# Changing an antibody against a DUF1653 protein

The target is a DUF1653 domain-containing protein from Gammaproteobacteria: MLKTGTYQHFKGNYYQVLHIGRHSETEEYMVVYHPADNKEDIWLRPLTMFDETIERDGKMLKRFSFVKP

The starting antibody Fv has a heavy chain (HC) and a light chain (LC), each numbered sequentially: VH: EVQLVQSGAEVKKPGASVKVSCKASGYTFTDHSIHWVRQAPGQGLEWIGGIRPAYGVTKYRQKFQGRVTMTADTSTSTVYMELSSLRSEDTAVYYCARGNIIVRGKGVTMVLDVWGQGTLVTVSS VL: DVQVTQSPSSLSASVGDRVTITCRSSQSVLEIFGRYALSWYLHKPGKAPQLLIYEASTRASGVPDRFSGSGSGTDFTLTISSLQPEDFATYYCMQDDNPSFTFGQGTKVEIK

Backbone model:
Amino acid sequence: MLKTGTYQHFKGNYYQVLHIGRHSETEEYMVVYHPADNKEDIWLRPLTMFDETIERDGKMLKRFSFVKP
Amino acid sequence: EVQLVQSGAEVKKPGASVKVSCKASGYTFTDHSIHWVRQAPGQGLEWIGGIRPAYGVTKYRQKFQGRVTMTADTSTSTVYMELSSLRSEDTAVYYCARGNIIVRGKGVTMVLDVWGQGTLVTVSS
Amino acid sequence: DVQVTQSPSSLSASVGDRVTITCRSSQSVLEIFGRYALSWYLHKPGKAPQLLIYEASTRASGVPDRFSGSGSGTDFTLTISSLQPEDFATYYCMQDDNPSFTFGQGTKVEIK
Repeated sequence: MLKTGTYQHFKGNYYQVLHIGRHSETEEYMVVYHPADNKEDIWLRPLTMFDETIERDGKMLKRFSFVKP
Repeated sequence: EVQLVQSGAEVKKPGASVKVSCKASGYTFTDHSIHWVRQAPGQGLEWIGGIRPAYGVTKYRQKFQGRVTMTADTSTSTVYMELSSLRSEDTAVYYCARGNIIVRGKGVTMVLDVWGQGTLVTVSS
Repeated sequence: DVQVTQSPSSLSASVGDRVTITCRSSQSVLEIFGRYALSWYLHKPGKAPQLLIYEASTRASGVPDRFSGSGSGTDFTLTISSLQPEDFATYYCMQDDNPSFTFGQGTKVEIK
């Protein structure tokens, strides 16, 4: 379940998720977000990549973790 | 009236290929995706993949990757699904269905709102 | 891979009965602004499948109001409040698990 709000990347940086849309050609879900400290720096990432689980130091963790609305 | 009309039944031997057509009418063909779903005897529905005809962009369920090819001909408003290296377990009724993106407020969801009549593909020795 | 399990796999019922079918996914169904990417389909032998419910709880055009859907997260329910003769069919839920779609195994509703 993806919500708009504040997320923390596994490296520690924070991001704001603004919206979820669809890529007009592929119909994939796309996450619209920006770094917490720069709201004008708008990024897009496929939902599958945003919501994926990664391995770091032998542990499995989310690439982005929901923090708060 | 939105309609999807599929080609007729096919009988194939193991190792062959089959190509099923799905002709669309009653809507703007390039505005919607087309998806393929099959039902083997005694089994439930299984999604195979889909195509965006306007762009030729495809997506396939992993188990079919490498054996399935979907194409579209916008001049005839027709989508094709070709399945190769057929096996007996590929015996099924194959349906095409229109993908419709439901927009309510700030979100989008996909449904399969119009279905073709189905095409029986039988794979036997 | 997402796995979607319906319960029961089959049931027998009489005209007028209340029927409840559940759909449970191994992964949370995508929720966008309170709308779940889960739909319900009806399938009769020899006929094409037919959309009944989308976004977990919204009836498709022309679907009688005896059909209702509910649920959240991983657990969803289709209810037929008073079963009619035309409702004997197999029912499927489908999850949009981006980029794929996954159907439940189906629930066959038979006349008792």

All structures and shifts in binding described here come from computation, not experiment.

## The loop at target Ser24 and the strand at Tyr29

What happens on changing HC tyrosine 55 to phenylalanine and LC alanine 37 to methionine? The tyrosine rests against target Glu25, and the alanine only grazes target Tyr29. The pair outperforms the start in silico and is kept. HC Phe55 meets both Ser24 and Glu25, while LC Met37 settles against Tyr29. Fuller packing may explain the gain, though neither change can be credited alone.

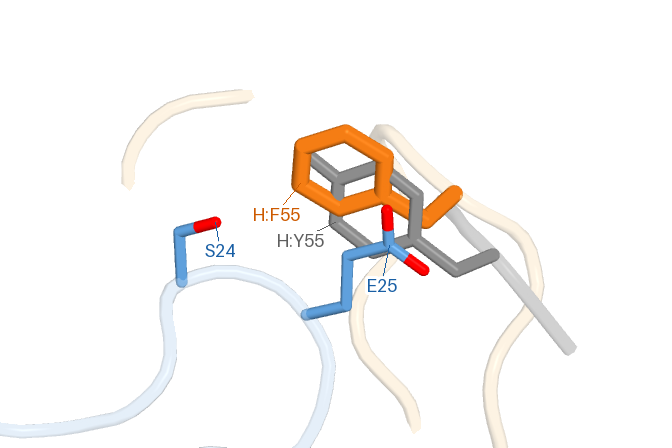
HC tyrosine 55 to phenylalanine, with the old side chain gray, the new one orange, and target Ser24 and Glu25 blue. The close-ups each come from a single predicted structure, whose polar contacts are dashed; the text counts only contacts that most of the models share.

What if the next step returns HC phenylalanine 55 to tyrosine and changes HC aspartate 31 to serine? Phe55 lies against target Ser24 and Glu25, while Asp31 has no lasting contact. The variant ranks lower and is dropped. The model cannot place it reliably, so there are no contacts to explain why.

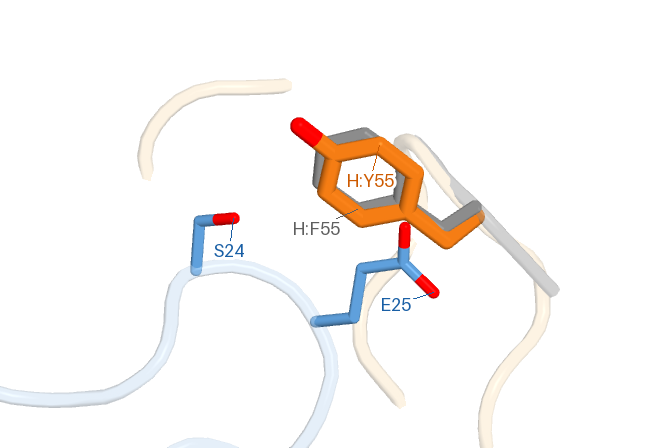
HC phenylalanine 55 to tyrosine, beside target Ser24 and Glu25.

How about HC phenylalanine 55 to valine, at the same loop, with HC glycine 107 to threonine, where the glycine brushes target Ile20? This is a predicted loss. HC Val55 keeps target Glu25 but loses Ser24, and HC Thr107 still only brushes Ile20. Valine may be too short to cover the loop, although the threonine could also contribute.

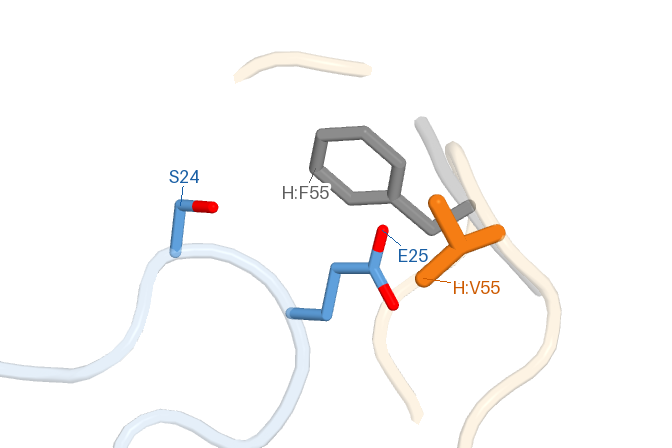
HC phenylalanine 55 to valine, beside target Ser24 and Glu25.

LC Asn98 sits against target Tyr29, so what comes of changing asparagine 98 to tyrosine? It ranks about level with the best design so far, and asparagine stays. The new tyrosine hydrogen-bonds to the backbone of target Thr26 and leans on Glu27 and Glu28 instead of Tyr29. It seems to trade one set of contacts for another of similar worth.

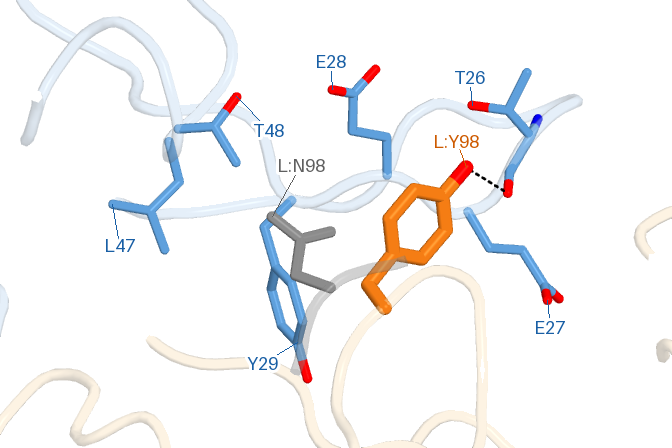
LC asparagine 98 to tyrosine, with target Thr26 through Tyr29, Leu47 and Thr48.

What follows from HC arginine 52 to glutamine with LC isoleucine 32 to phenylalanine? The arginine forms a salt bridge with target Glu27 and a hydrogen bond to the Ser24 backbone, while the isoleucine nestles among target Ile20, Tyr29 and Leu47. The variant scores far below the best design so far, and its placement is uncertain. Losing the positive charge, crowding a nonpolar patch with a ring, or both could be responsible.

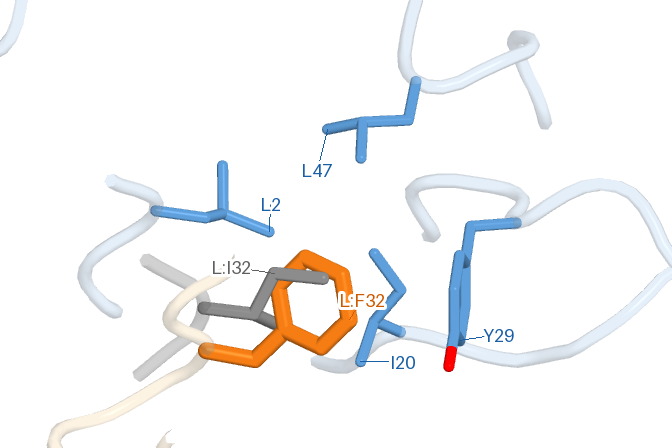
LC isoleucine 32 to phenylalanine, among target Leu2, Ile20, Tyr29 and Leu47.

## Around target Arg22 and the third HC loop

HC Met110 touches target Arg22 and Glu27, and LC Asp96 pairs with the charge of Arg22 while hydrogen-bonding to target Tyr29. How do HC methionine 110 to leucine and LC aspartate 96 to glutamate fare? They rank higher, and both are carried forward.

LC Glu96 keeps the aspartate's interactions, while HC Leu110 makes only light contact. HC Val108 gains a backbone hydrogen bond to target Arg22, HC Ile101 meets Glu27, and HC Lys106 exchanges a hydrogen bond to the target backbone at Ile20 for one at Leu18. HC Arg52 loses its salt bridge. The longer acid and more compact leucine may together let the HC loop settle more favorably.

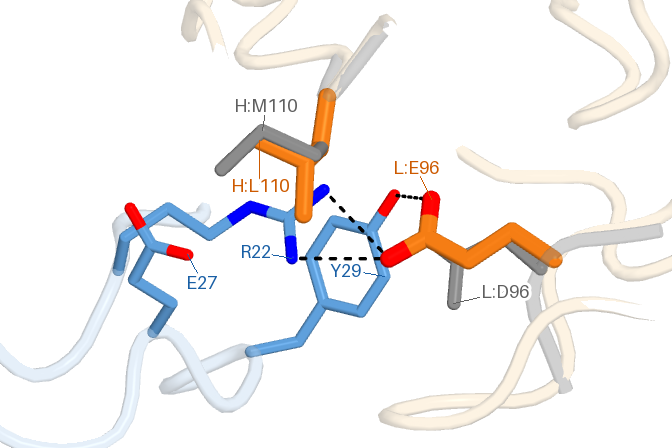
LC aspartate 96 to glutamate and HC methionine 110 to leucine, with target Arg22, Glu27 and Tyr29.

What does HC glycine 99 to alanine do, at a position with no stable target contact? By the model, it makes the antibody less likely to bind. Alanine makes no stable contact either, but the Ile101 and Lys106 contacts just gained by the HC disappear. The added methyl group may shift the loop from its base.

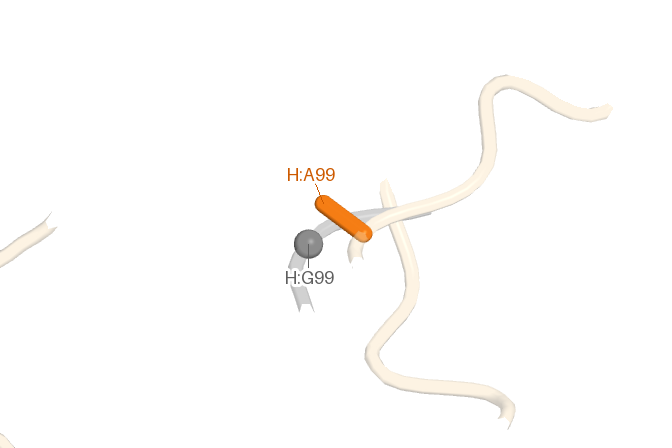
HC glycine 99 to alanine, with no target residue close enough to draw.

How does the design respond to HC valine 57 to isoleucine and HC isoleucine 101 to valine? Val57 touches target Glu25 and Thr26, and Ile101 touches target Arg22 and Glu27. This step underperforms in silico. HC Ile57 finds no new partner, while HC Val101 keeps Arg22 but loses Glu27. The shorter reach at 101 is a possible cause, but the larger residue at 57 may matter too.

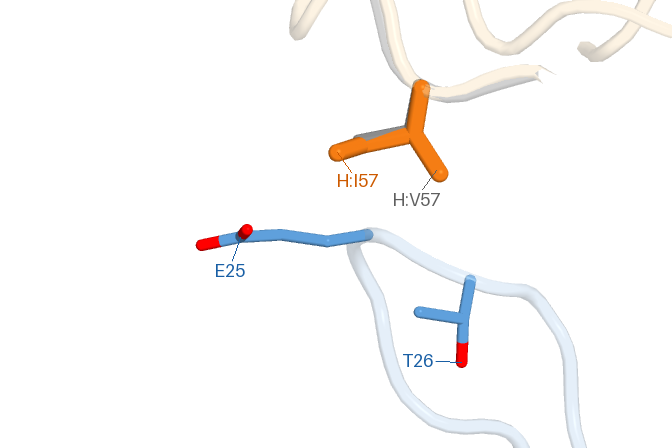
HC valine 57 to isoleucine, beside target Glu25 and Thr26.

And what of HC isoleucine 101 to arginine, with HC threonine 109 to arginine? Ile101 spans target Arg22 and Glu27, while Thr109 skims target Arg22 and Tyr29. The pair ranks lower. HC Arg101 forms a salt bridge with Glu27, and HC Arg109 hardly reaches Arg22, while HC Val108 loses its packing against target Ile20 and Gly21. Two added positive charges near Arg22 may cost more than the bridge repays.

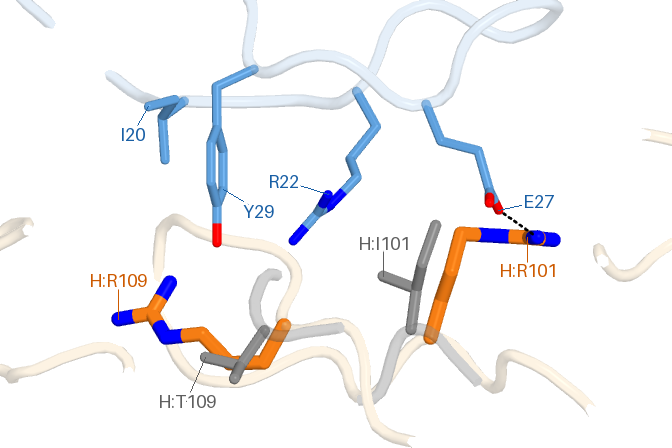
HC isoleucine 101 to arginine and threonine 109 to arginine, with target Ile20, Arg22, Glu27 and Tyr29.

HC Gly107 now has no consistent contact with the target, so what is the effect of glycine 107 to asparagine? It brings a predicted gain and joins the best design so far. Asparagine has no consistent contact either. Elsewhere, HC Phe55 picks up target Ser24 again, while HC Ile101 loses target Glu27 and HC Lys106 loses target His19. These shifts do not explain the gain, which might come from the loop's shape.

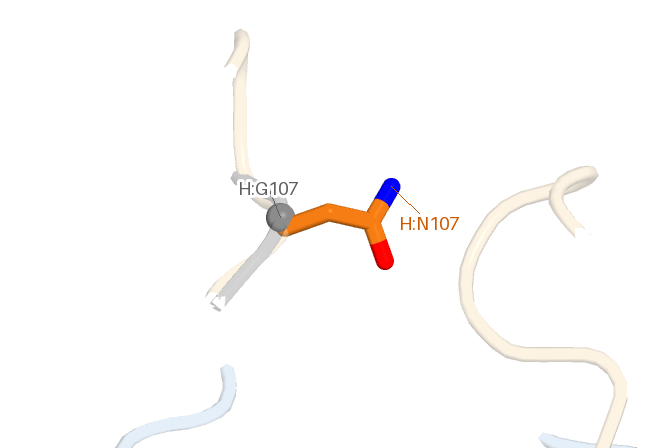
HC glycine 107 to asparagine, with no target residue near enough to show.

## The target's acidic loop and N terminus

What results from HC arginine 52 to tyrosine with HC phenylalanine 55 to tyrosine? Arg52 hydrogen-bonds to the backbone of target Ser24 and lies along Glu25 and Glu27, while Phe55 covers Ser24 and Glu25. The predicted loss is large. HC Tyr52 touches only Glu27 and HC Tyr55 only Glu25, so neither holds Ser24. As with glutamine earlier, removing a positive charge beside two target acids may be costly, though neither step isolates it.

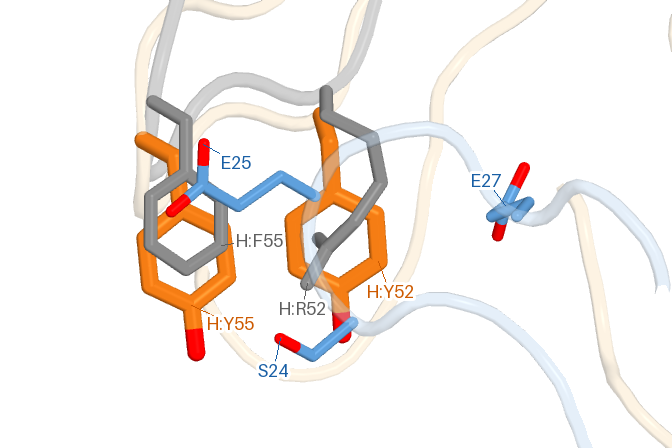
HC arginine 52 to tyrosine and phenylalanine 55 to tyrosine, with target Ser24, Glu25 and Glu27.

What about LC leucine 30 to valine and LC glutamate 31 to aspartate? Leu30 rests on target Tyr29, while Glu31 touches target Met1 and pairs backbone to backbone with Leu2. The variant ranks far lower, and no dependable structure of the complex emerges. Both side chains become shorter, which may keep this LC loop from seating against the target.

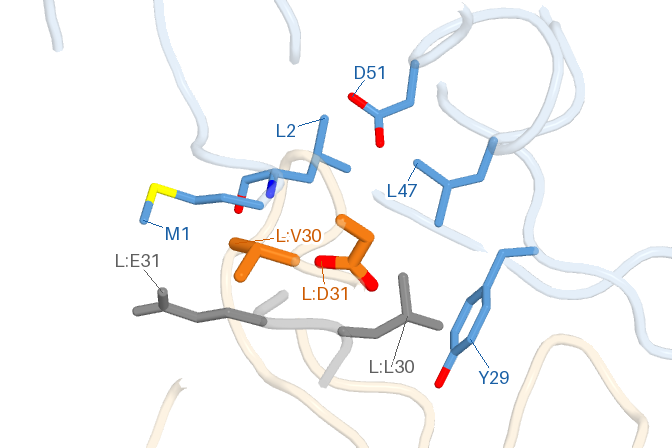
LC leucine 30 to valine and glutamate 31 to aspartate, laid onto the earlier design's pose near target Met1, Leu2 and Tyr29.

Where do HC phenylalanine 55 to tryptophan and HC leucine 110 to phenylalanine lead? Phe55 contacts target Ser24 and Glu25, and Leu110 now rests on target Glu27. The combination scores below the best design so far. HC Trp55 keeps the same partners, and HC Phe110 only grazes target Arg22 and Glu27. HC Arg52 regains its salt bridge, but LC Asn98 stops packing against target Tyr29, suggesting that the extra bulk shifts the fit.

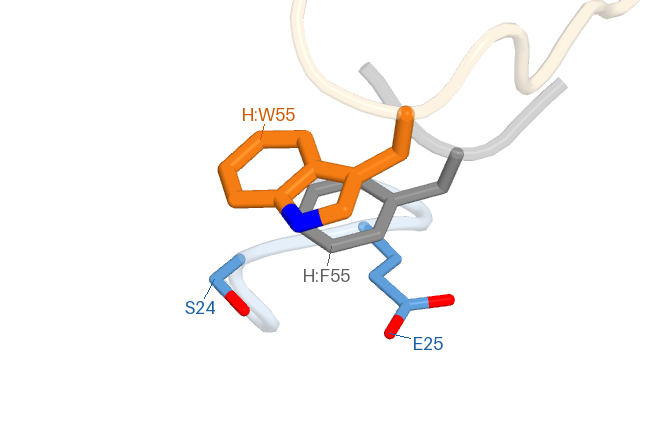
HC phenylalanine 55 to tryptophan, beside target Ser24 and Glu25.

## The strands bearing target Arg22 and Tyr29

How do LC glutamate 96 to aspartate and LC asparagine 98 to aspartate compare with the best design so far? Glu96 forms a salt bridge with target Arg22, and both residues touch and hydrogen-bond to target Tyr29, Asn98 to its backbone. The pair underperforms in silico. LC Asp96 keeps the bridge and LC Asp98 touches target Glu28 and Tyr29, but both hydrogen bonds vanish. That loss, plus a new negative charge beside Glu28, is a likely reason.

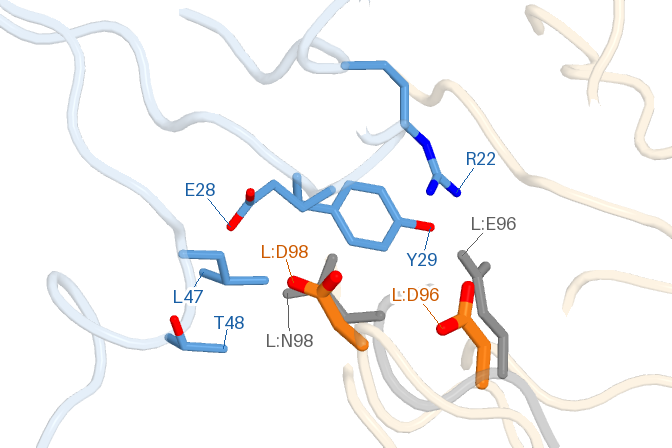
LC glutamate 96 to aspartate and asparagine 98 to aspartate, near target Arg22, Glu28 and Tyr29.

What happens with HC threonine 109 to glutamine, where the threonine just brushes target Arg22 and Tyr29? The ranking is essentially unchanged, so threonine stays. Glutamine touches the same pair just as lightly, probably too loosely to matter.

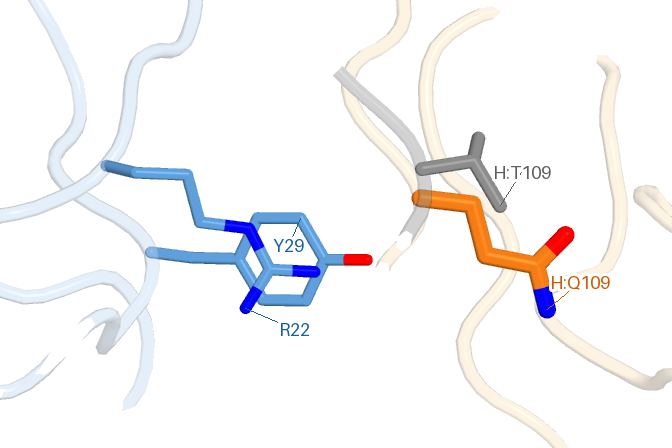
HC threonine 109 to glutamine, near target Arg22 and Tyr29.

## The whole interface

The best design overall carries HC Phe55, Asn107 and Leu110 with LC Met37 and Glu96: VH: EVQLVQSGAEVKKPGASVKVSCKASGYTFTDHSIHWVRQAPGQGLEWIGGIRPAFGVTKYRQKFQGRVTMTADTSTSTVYMELSSLRSEDTAVYYCARGNIIVRGKNVTLVLDVWGQGTLVTVSS VL: DVQVTQSPSSLSASVGDRVTITCRSSQSVLEIFGRYMLSWYLHKPGKAPQLLIYEASTRASGVPDRFSGSGSGTDFTLTISSLQPEDFATYYCMQEDNPSFTFGQGTKVEIK

It ranks far above the start, and its interface is predicted with moderate confidence.

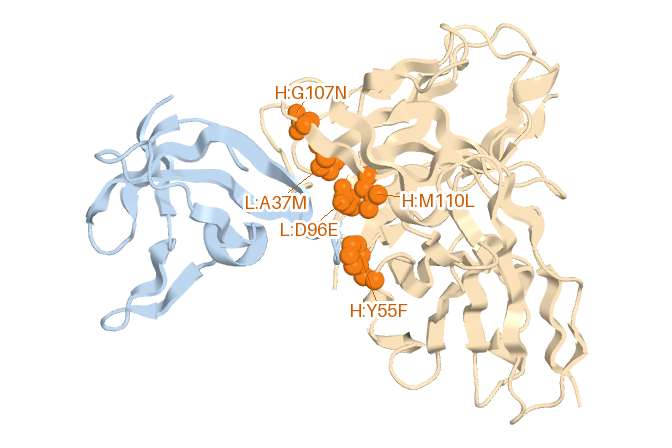
The final complex, with the target pale blue, the binder pale orange and side chains that differ from the start as orange spheres.

The predictions favor a binder that surrounds target Arg22 and Tyr29. Glutamate at LC 96 reaches both, neutral LC Asn98 bonds to the Tyr29 backbone, and the aliphatic HC Ile101, HC Val108, LC Leu30 and LC Ile32 pack around them. Along target Ser24 to Glu27, they favor arginine at HC 52, phenylalanine at HC 55 and modest nonpolar side chains at HC 57 and 110, with HC Ser33 hydrogen-bonding to Glu27. LC Glu31 and the aromatic LC Phe33 hold the target's N terminus. In the third HC loop, glycine is preferred at 99 and asparagine at 107, although neither makes steady contact.

The predictions discourage replacing HC Arg52, shortening LC 30 and 31, adding bulkier rings at HC 55, HC 110 or LC 32, and placing like charges beside target Arg22 or Glu28. Each of these cautions comes from paired changes, so the share of any one residue remains uncertain.